# Side-chain swaps in a minibinder against bovine xanthine dehydrogenase/oxidase

The target was the FAD-binding PCMH-type domain of xanthine dehydrogenase/oxidase from Bos taurus.

Target sequence: FEGERVTWIQASTLKELLDLKAQHPEAKLVVGNTEIGIEMKFKNQLFPMIICPAWIPELNAVEHGPEGISFGAACALSSVEKTLLEAVAKLPTQKTEVFRGVLEQLRWFAGKQVKSVASLGGNIITASPISDLNPVFMASGTKLTIVSRGTRRTVPMDHTFFPSYRKTLLGPEEILLSIEIPYSRE

Starting binder sequence: SRQRRLRIMAYYLYQMIRVLPDFMDKEEANSLSSQFNSLLSNPDRITLSDLRSLAGRLEEAGRRVERNHPSEQEEIAHYKHPARVYRRLENQL

Every structure and binding outcome described here came from computational prediction, and none was measured.

## 1. Serine 1 to histidine and phenylalanine 36 to histidine

In the starting design, which served as the first reference, binder Ser1 made a backbone hydrogen bond to target Glu97, and Phe36 in helix 2 rested against target His159. With both swapped to histidine, the mutant ranked about level, so the reference stayed.

His1 kept the backbone bond, which needs no particular side chain, while His36 found no steady partner. The Phe36 contact therefore seemed to contribute little.

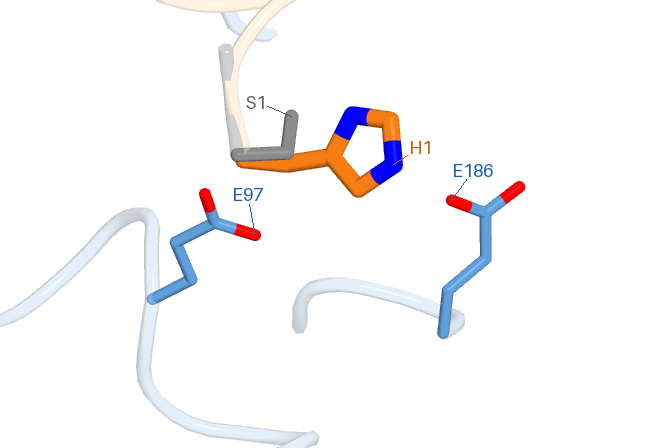
Serine 1 to histidine near target Glu97 and Glu186, with the old side chain gray, the new one orange and target residues blue. The close-ups each come from a single predicted structure, whose polar contacts are dashed; the text goes by what most predictions agree on, which may be fewer bonds.

## 2. Valine 85 to arginine

Binder Val85, in helix 4, only grazed target Asp132. Swapping it for arginine brought a large predicted gain, and this mutant became the reference.

Arg85 formed a salt bridge with Asp132, and binder Tyr12 moved its hydrogen bonding from target Gln105 and the Asp132 backbone to the Asp132 side chain. The likely reason for the gain was that a long, positive side chain could reach and pair with a carboxylate to which valine offered nothing.

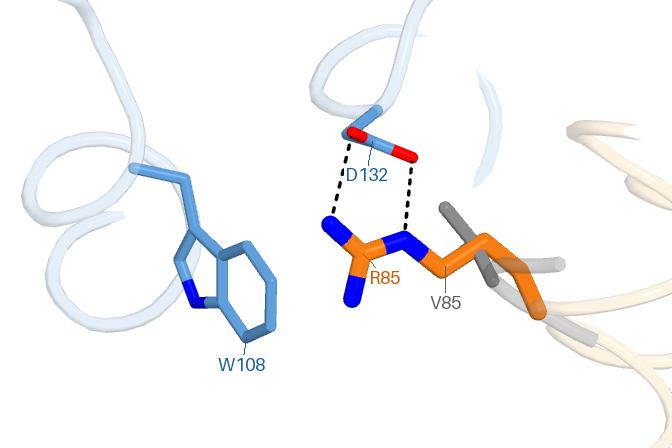
Valine 85 to arginine, with target Trp108 and Asp132.

## 3. Arginine 7 to valine and glutamine 15 to valine

Both swaps fell in binder helix 1. Arg7 had touched target Ala139 and hydrogen-bonded to its backbone, while Gln15 had bonded to the backbone of target Pro129 and Ser131 and lain against Pro135. The mutant was predicted to bind far worse and was dropped.

Val7 still touched Ala139 and Val15 met Pro129, but neither side chain could form hydrogen bonds. That loss, shorter reach or valine's poor fit to helices could have been responsible, and the cost could not be divided between the swaps.

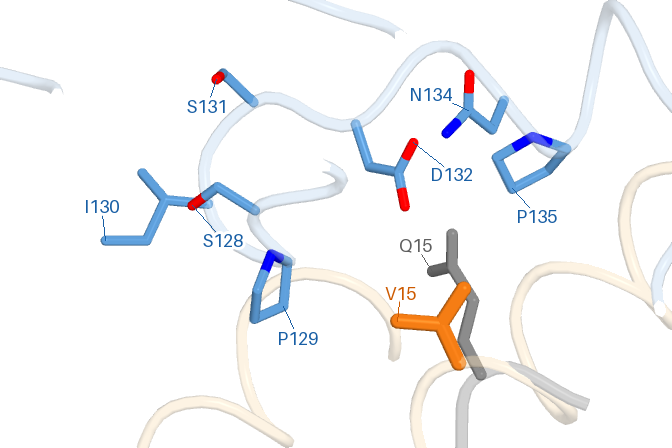
Glutamine 15 to valine, with target Pro129, Ser131, Pro135 and their neighbors.

## 4. Arginine 4 to aspartate

Near the start of helix 1, binder Arg4 lay against target Glu97, formed a salt bridge with it and hydrogen-bonded to target Ser140. With aspartate there, predicted affinity was far lower, and the reference was unchanged.

Asp4 made none of those contacts and put a negative charge close to Glu97. Repulsion between the two carboxylates, on top of the lost packing, probably explained the drop.

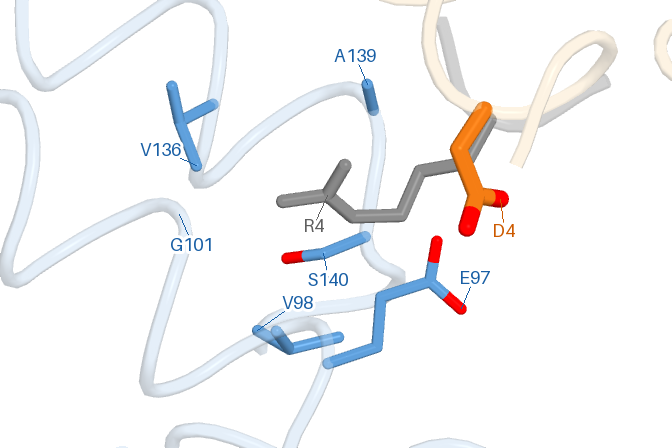
Arginine 4 to aspartate, with target Glu97, Val98, Ala139 and Ser140.

## 5. Arginine 4 to phenylalanine

The same binder arginine, partner to target Glu97 and Ser140, was swapped for an uncharged aromatic residue. The ranking hardly moved, and the mutant was not adopted.

Phe4 settled against target Glu97, Val98, Ala139 and Ser140. Its broader packing apparently made up for the missing salt bridge and hydrogen bond, so a positive charge was not essential here.

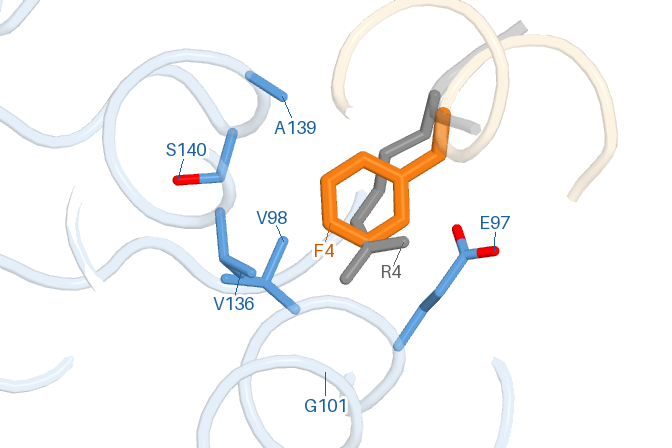
Arginine 4 to phenylalanine, with target Glu97, Val98, Ala139 and Ser140.

## 6. Arginine 4 to phenylalanine and leucine 40 to methionine

This mutant again replaced binder Arg4 beside target Glu97, and also changed Leu40, which touched target His159 from helix 2. It ranked slightly higher, and both swaps entered the reference.

Phe4 covered the same patch as before, and Met40 kept the His159 contact. Because Phe4 alone had been neutral, the small edge seemed to come from adding methionine. Its flexible chain may have fitted the histidine ring better, although the contacts showed no clear cause.

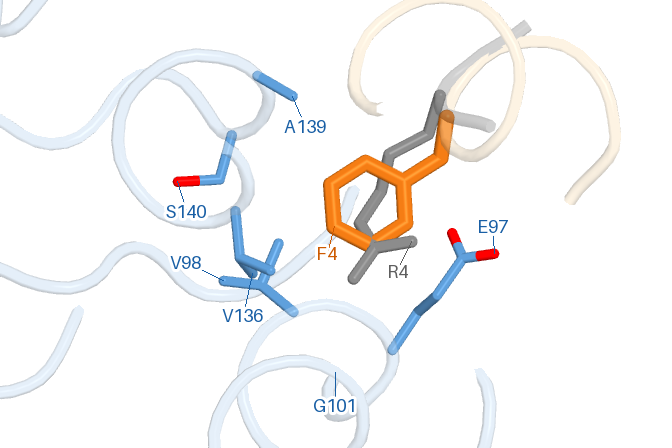
Arginine 4 to phenylalanine in the double mutant, with target Glu97, Val98, Ala139 and Ser140.

## 7. Arginine 18 to leucine, proline 21 to glutamate and histidine 78 to glutamate

In binder helix 1, Arg18 had bonded to the backbone of target Ala127 and Ser164 and leaned on Phe162 and Ser164, whereas Pro21 had no lasting contact. Binder His78, in helix 4, had touched target Pro129 and hydrogen-bonded to Tyr165. The result was a slight predicted gain, and all three swaps were carried forward.

Glu78 kept the histidine's contacts, added target Ile130 and formed a salt bridge with target Arg166. Leu18 touched only Ser164, and Glu21 brushed target Pro163 and Ser164. The new charge pair plausibly outweighed the lost hydrogen bonds, but no swap was tested alone.

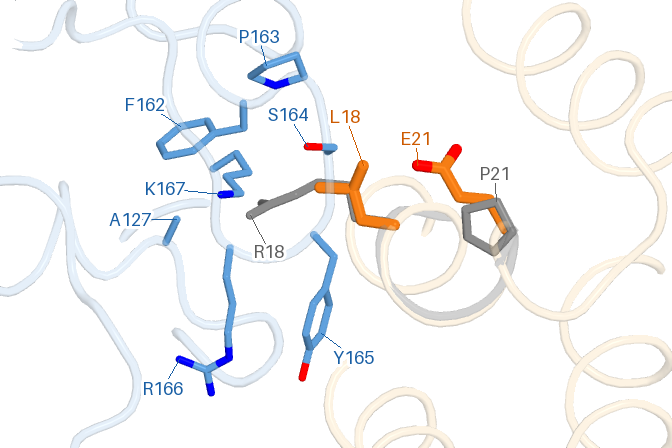
Arginine 18 to leucine and proline 21 to glutamate, with target Ala127 and Phe162 through Lys167.

## 8. Phenylalanine 36 to tryptophan, histidine 81 to arginine and proline 82 to serine

Binder Phe36 had rested on target His159. In helix 4, His81 had lain against target Ile130 and hydrogen-bonded to its backbone and to Asp132, while Pro82 had scarcely reached target Pro129. The triple mutant ranked lower and was set aside.

Trp36 stayed on His159, and Ser82 skimmed Ile130. Arg81 formed a salt bridge with Asp132 but gave up the Ile130 contacts and came close to the like charge of target Lys112. That trade may have been unfavorable, though the other swaps could also have contributed.

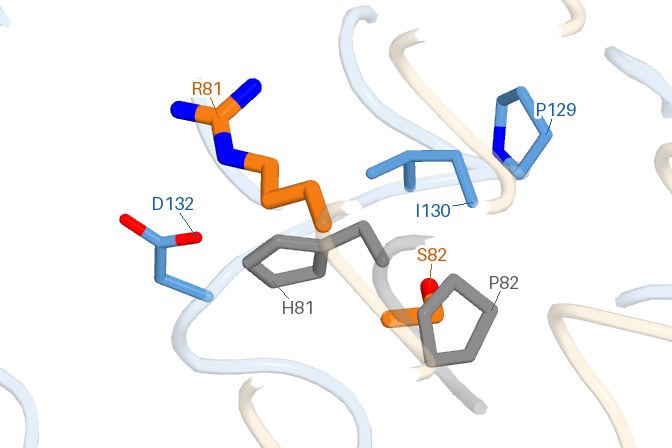
Histidine 81 to arginine and proline 82 to serine, with target Pro129, Ile130 and Asp132.

## 9. Glutamine 15 to methionine

In the reference, binder Gln15 touched target Pro129 and Pro135 and bonded to the Ser131 backbone. Methionine left predicted affinity essentially unchanged and was not retained.

Met15 lay against target Met138 instead, so nonpolar contact could apparently stand in for glutamine's interactions. This suggested that the large loss in mutant 3 owed more to valine's shape or to the Arg7 swap than to Gln15's hydrogen bonds alone.

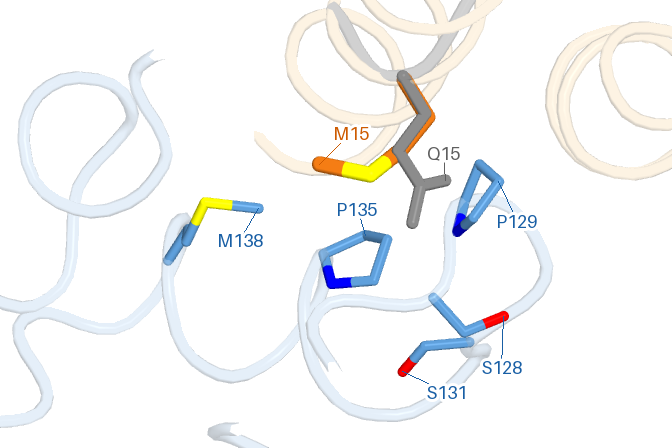
Glutamine 15 to methionine, with target Pro129, Ser131, Pro135 and Met138.

## 10. Tyrosine 12 to arginine

From helix 1, binder Tyr12 hydrogen-bonded to target Asp132 and covered Pro135. The arginine mutant was predicted to bind about equally well, and the reference stood.

Arg12 kept the Pro135 contact, formed a salt bridge with Asp132 and bonded to the target Ser131 backbone. Since binder Arg85 already paired with Asp132, a second positive charge may have had little to add.

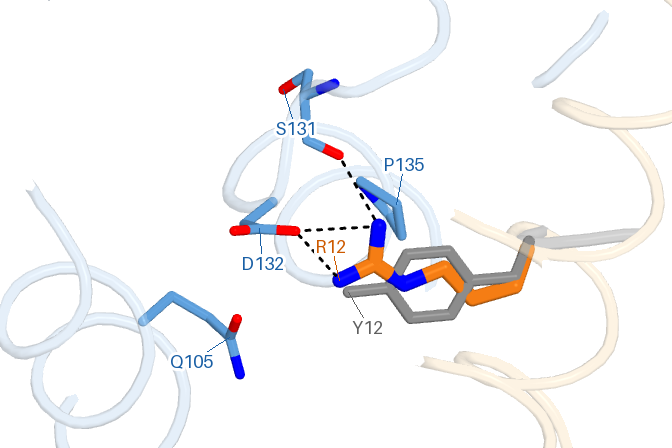
Tyrosine 12 to arginine, with target Gln105, Ser131, Asp132 and Pro135.

## 11. Tyrosine 14 to serine and glutamate 78 to isoleucine

Binder Tyr14, in helix 1, had pressed against target His159 and bonded to the backbone of His159 and Phe162. Binder Glu78 had engaged target Pro129, Ile130, Tyr165 and Arg166. Together the swaps produced a predicted loss, and neither was kept.

Ser14 made no steady contact, presumably being too short, and Ile78 retained only Pro129. Both positions had lost their polar links to the target stretch from His159 to Arg166, a likely cause, though their separate shares were unknown.

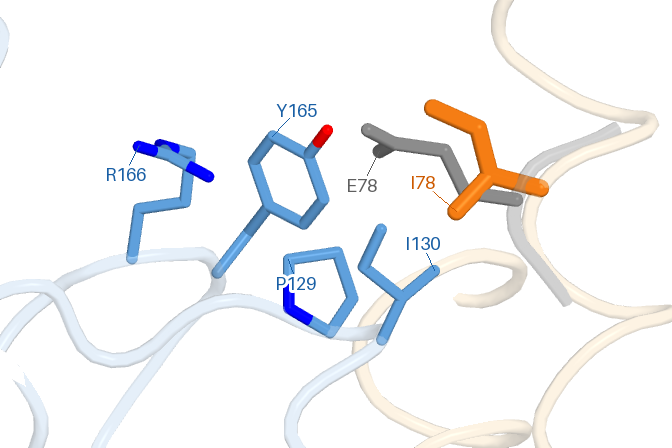
Glutamate 78 to isoleucine, with target Pro129, Ile130, Tyr165 and Arg166.

## 12. Tyrosine 11 to glutamine

Binder Tyr11, in helix 1, spanned target Pro135, Met138, Ala139, Asp158 and His159. The glutamine mutant ranked alongside the reference and did not replace it.

Gln11 held on to Pro135, Met138 and Ala139 but no longer reached Asp158 or His159. Either those contacts mattered little, or a new hydrogen bond from binder Asn37 to His159 compensated.

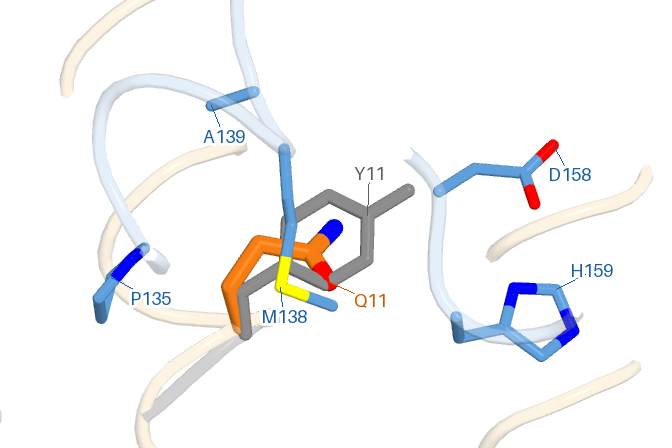
Tyrosine 11 to glutamine, with target Pro135, Met138, Ala139, Asp158 and His159.

## 13. Isoleucine 8 to leucine, tyrosine 11 to leucine and tyrosine 12 to phenylalanine

These helix 1 residues faced a target helix: binder Ile8 touched Val136 and Ala139, Tyr11 covered the patch around Met138, and Tyr12 met Pro135 while bonding to nearby Asp132. There was no appreciable predicted gain or loss, so the reference remained.

Leu8 and Leu11 together covered target Pro135, Val136, Met138 and Ala139, and Phe12 stayed on Pro135 without the hydrogen bond. Nonpolar side chains of several shapes seemed to serve this surface.

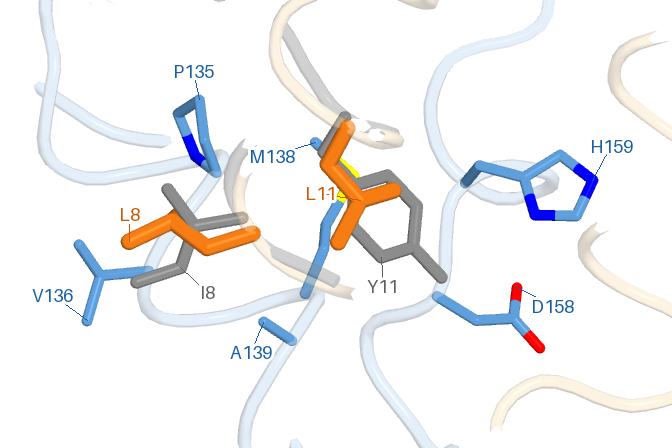
Tyrosine 11 to leucine and isoleucine 8 to leucine, with target Pro135, Val136, Met138 and Ala139.

## 14. Tyrosine 11 to leucine and tyrosine 12 to serine

This mutant removed both binder rings, Tyr11 from the patch around target Met138 and Tyr12 from target Asp132 and Pro135. Predicted affinity was about the same, and the swaps were not carried forward.

Leu11 again touched Pro135, Met138 and Ala139, while Ser12 made only glancing contact with Pro135. With arginine, phenylalanine and serine all tolerated, position 12 appeared to carry little of the interface.

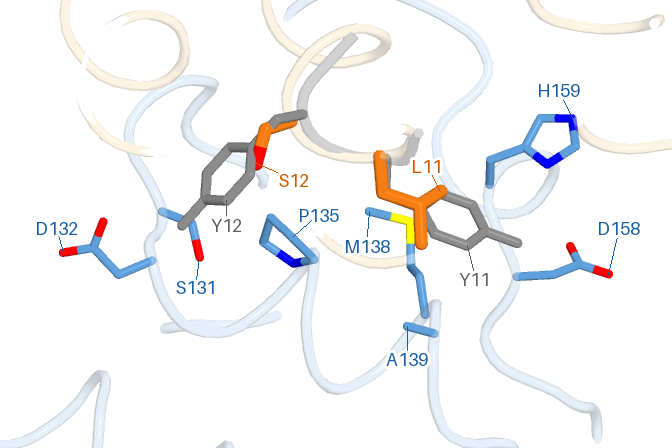
Tyrosine 11 to leucine and tyrosine 12 to serine, with target Asp132, Pro135, Met138 and Ala139.

## The best design and what the predictions favored

Mutant 7 was the best design overall and ranked far higher than the start, with a confidently predicted interface. It carried Phe4, Leu18, Glu21, Met40, Glu78 and Arg85.

Final binder sequence: SRQFRLRIMAYYLYQMILVLEDFMDKEEANSLSSQFNSLMSNPDRITLSDLRSLAGRLEEAGRRVERNHPSEQEEIAEYKHPARRYRRLENQL

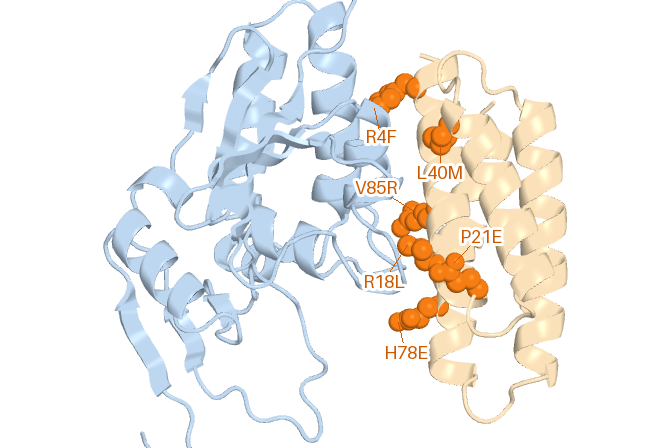
The whole final complex, with the target pale blue, the binder pale orange and side chains that differ from the start as orange spheres.

The predictions most clearly favored arginine at binder position 85, paired with target Asp132. Elsewhere in helix 4, they favored glutamate at 78, facing target Tyr165 and Arg166, and histidine at 81, against target Ile130. In helix 1, they favored keeping Arg7 and Tyr14, whose side chains reached the target backbone. The evidence for these last four came only from combined swaps.

Binder position 4 suited a large side chain, arginine or phenylalanine, against target Glu97, and position 15 suited a long, flexible one such as glutamine or methionine. Positions 8 and 11 accepted alternatives that kept contact with the target helix from Pro135 to Ala139. Position 12 was permissive, and methionine at 40 offered at most a slight edge.

The predictions argued most directly against aspartate at position 4, beside target Glu97. They also disfavored the combinations that put valines at 7 and 15, stripped the polar contacts from 14 and 78, or included an arginine at 81 near target Lys112.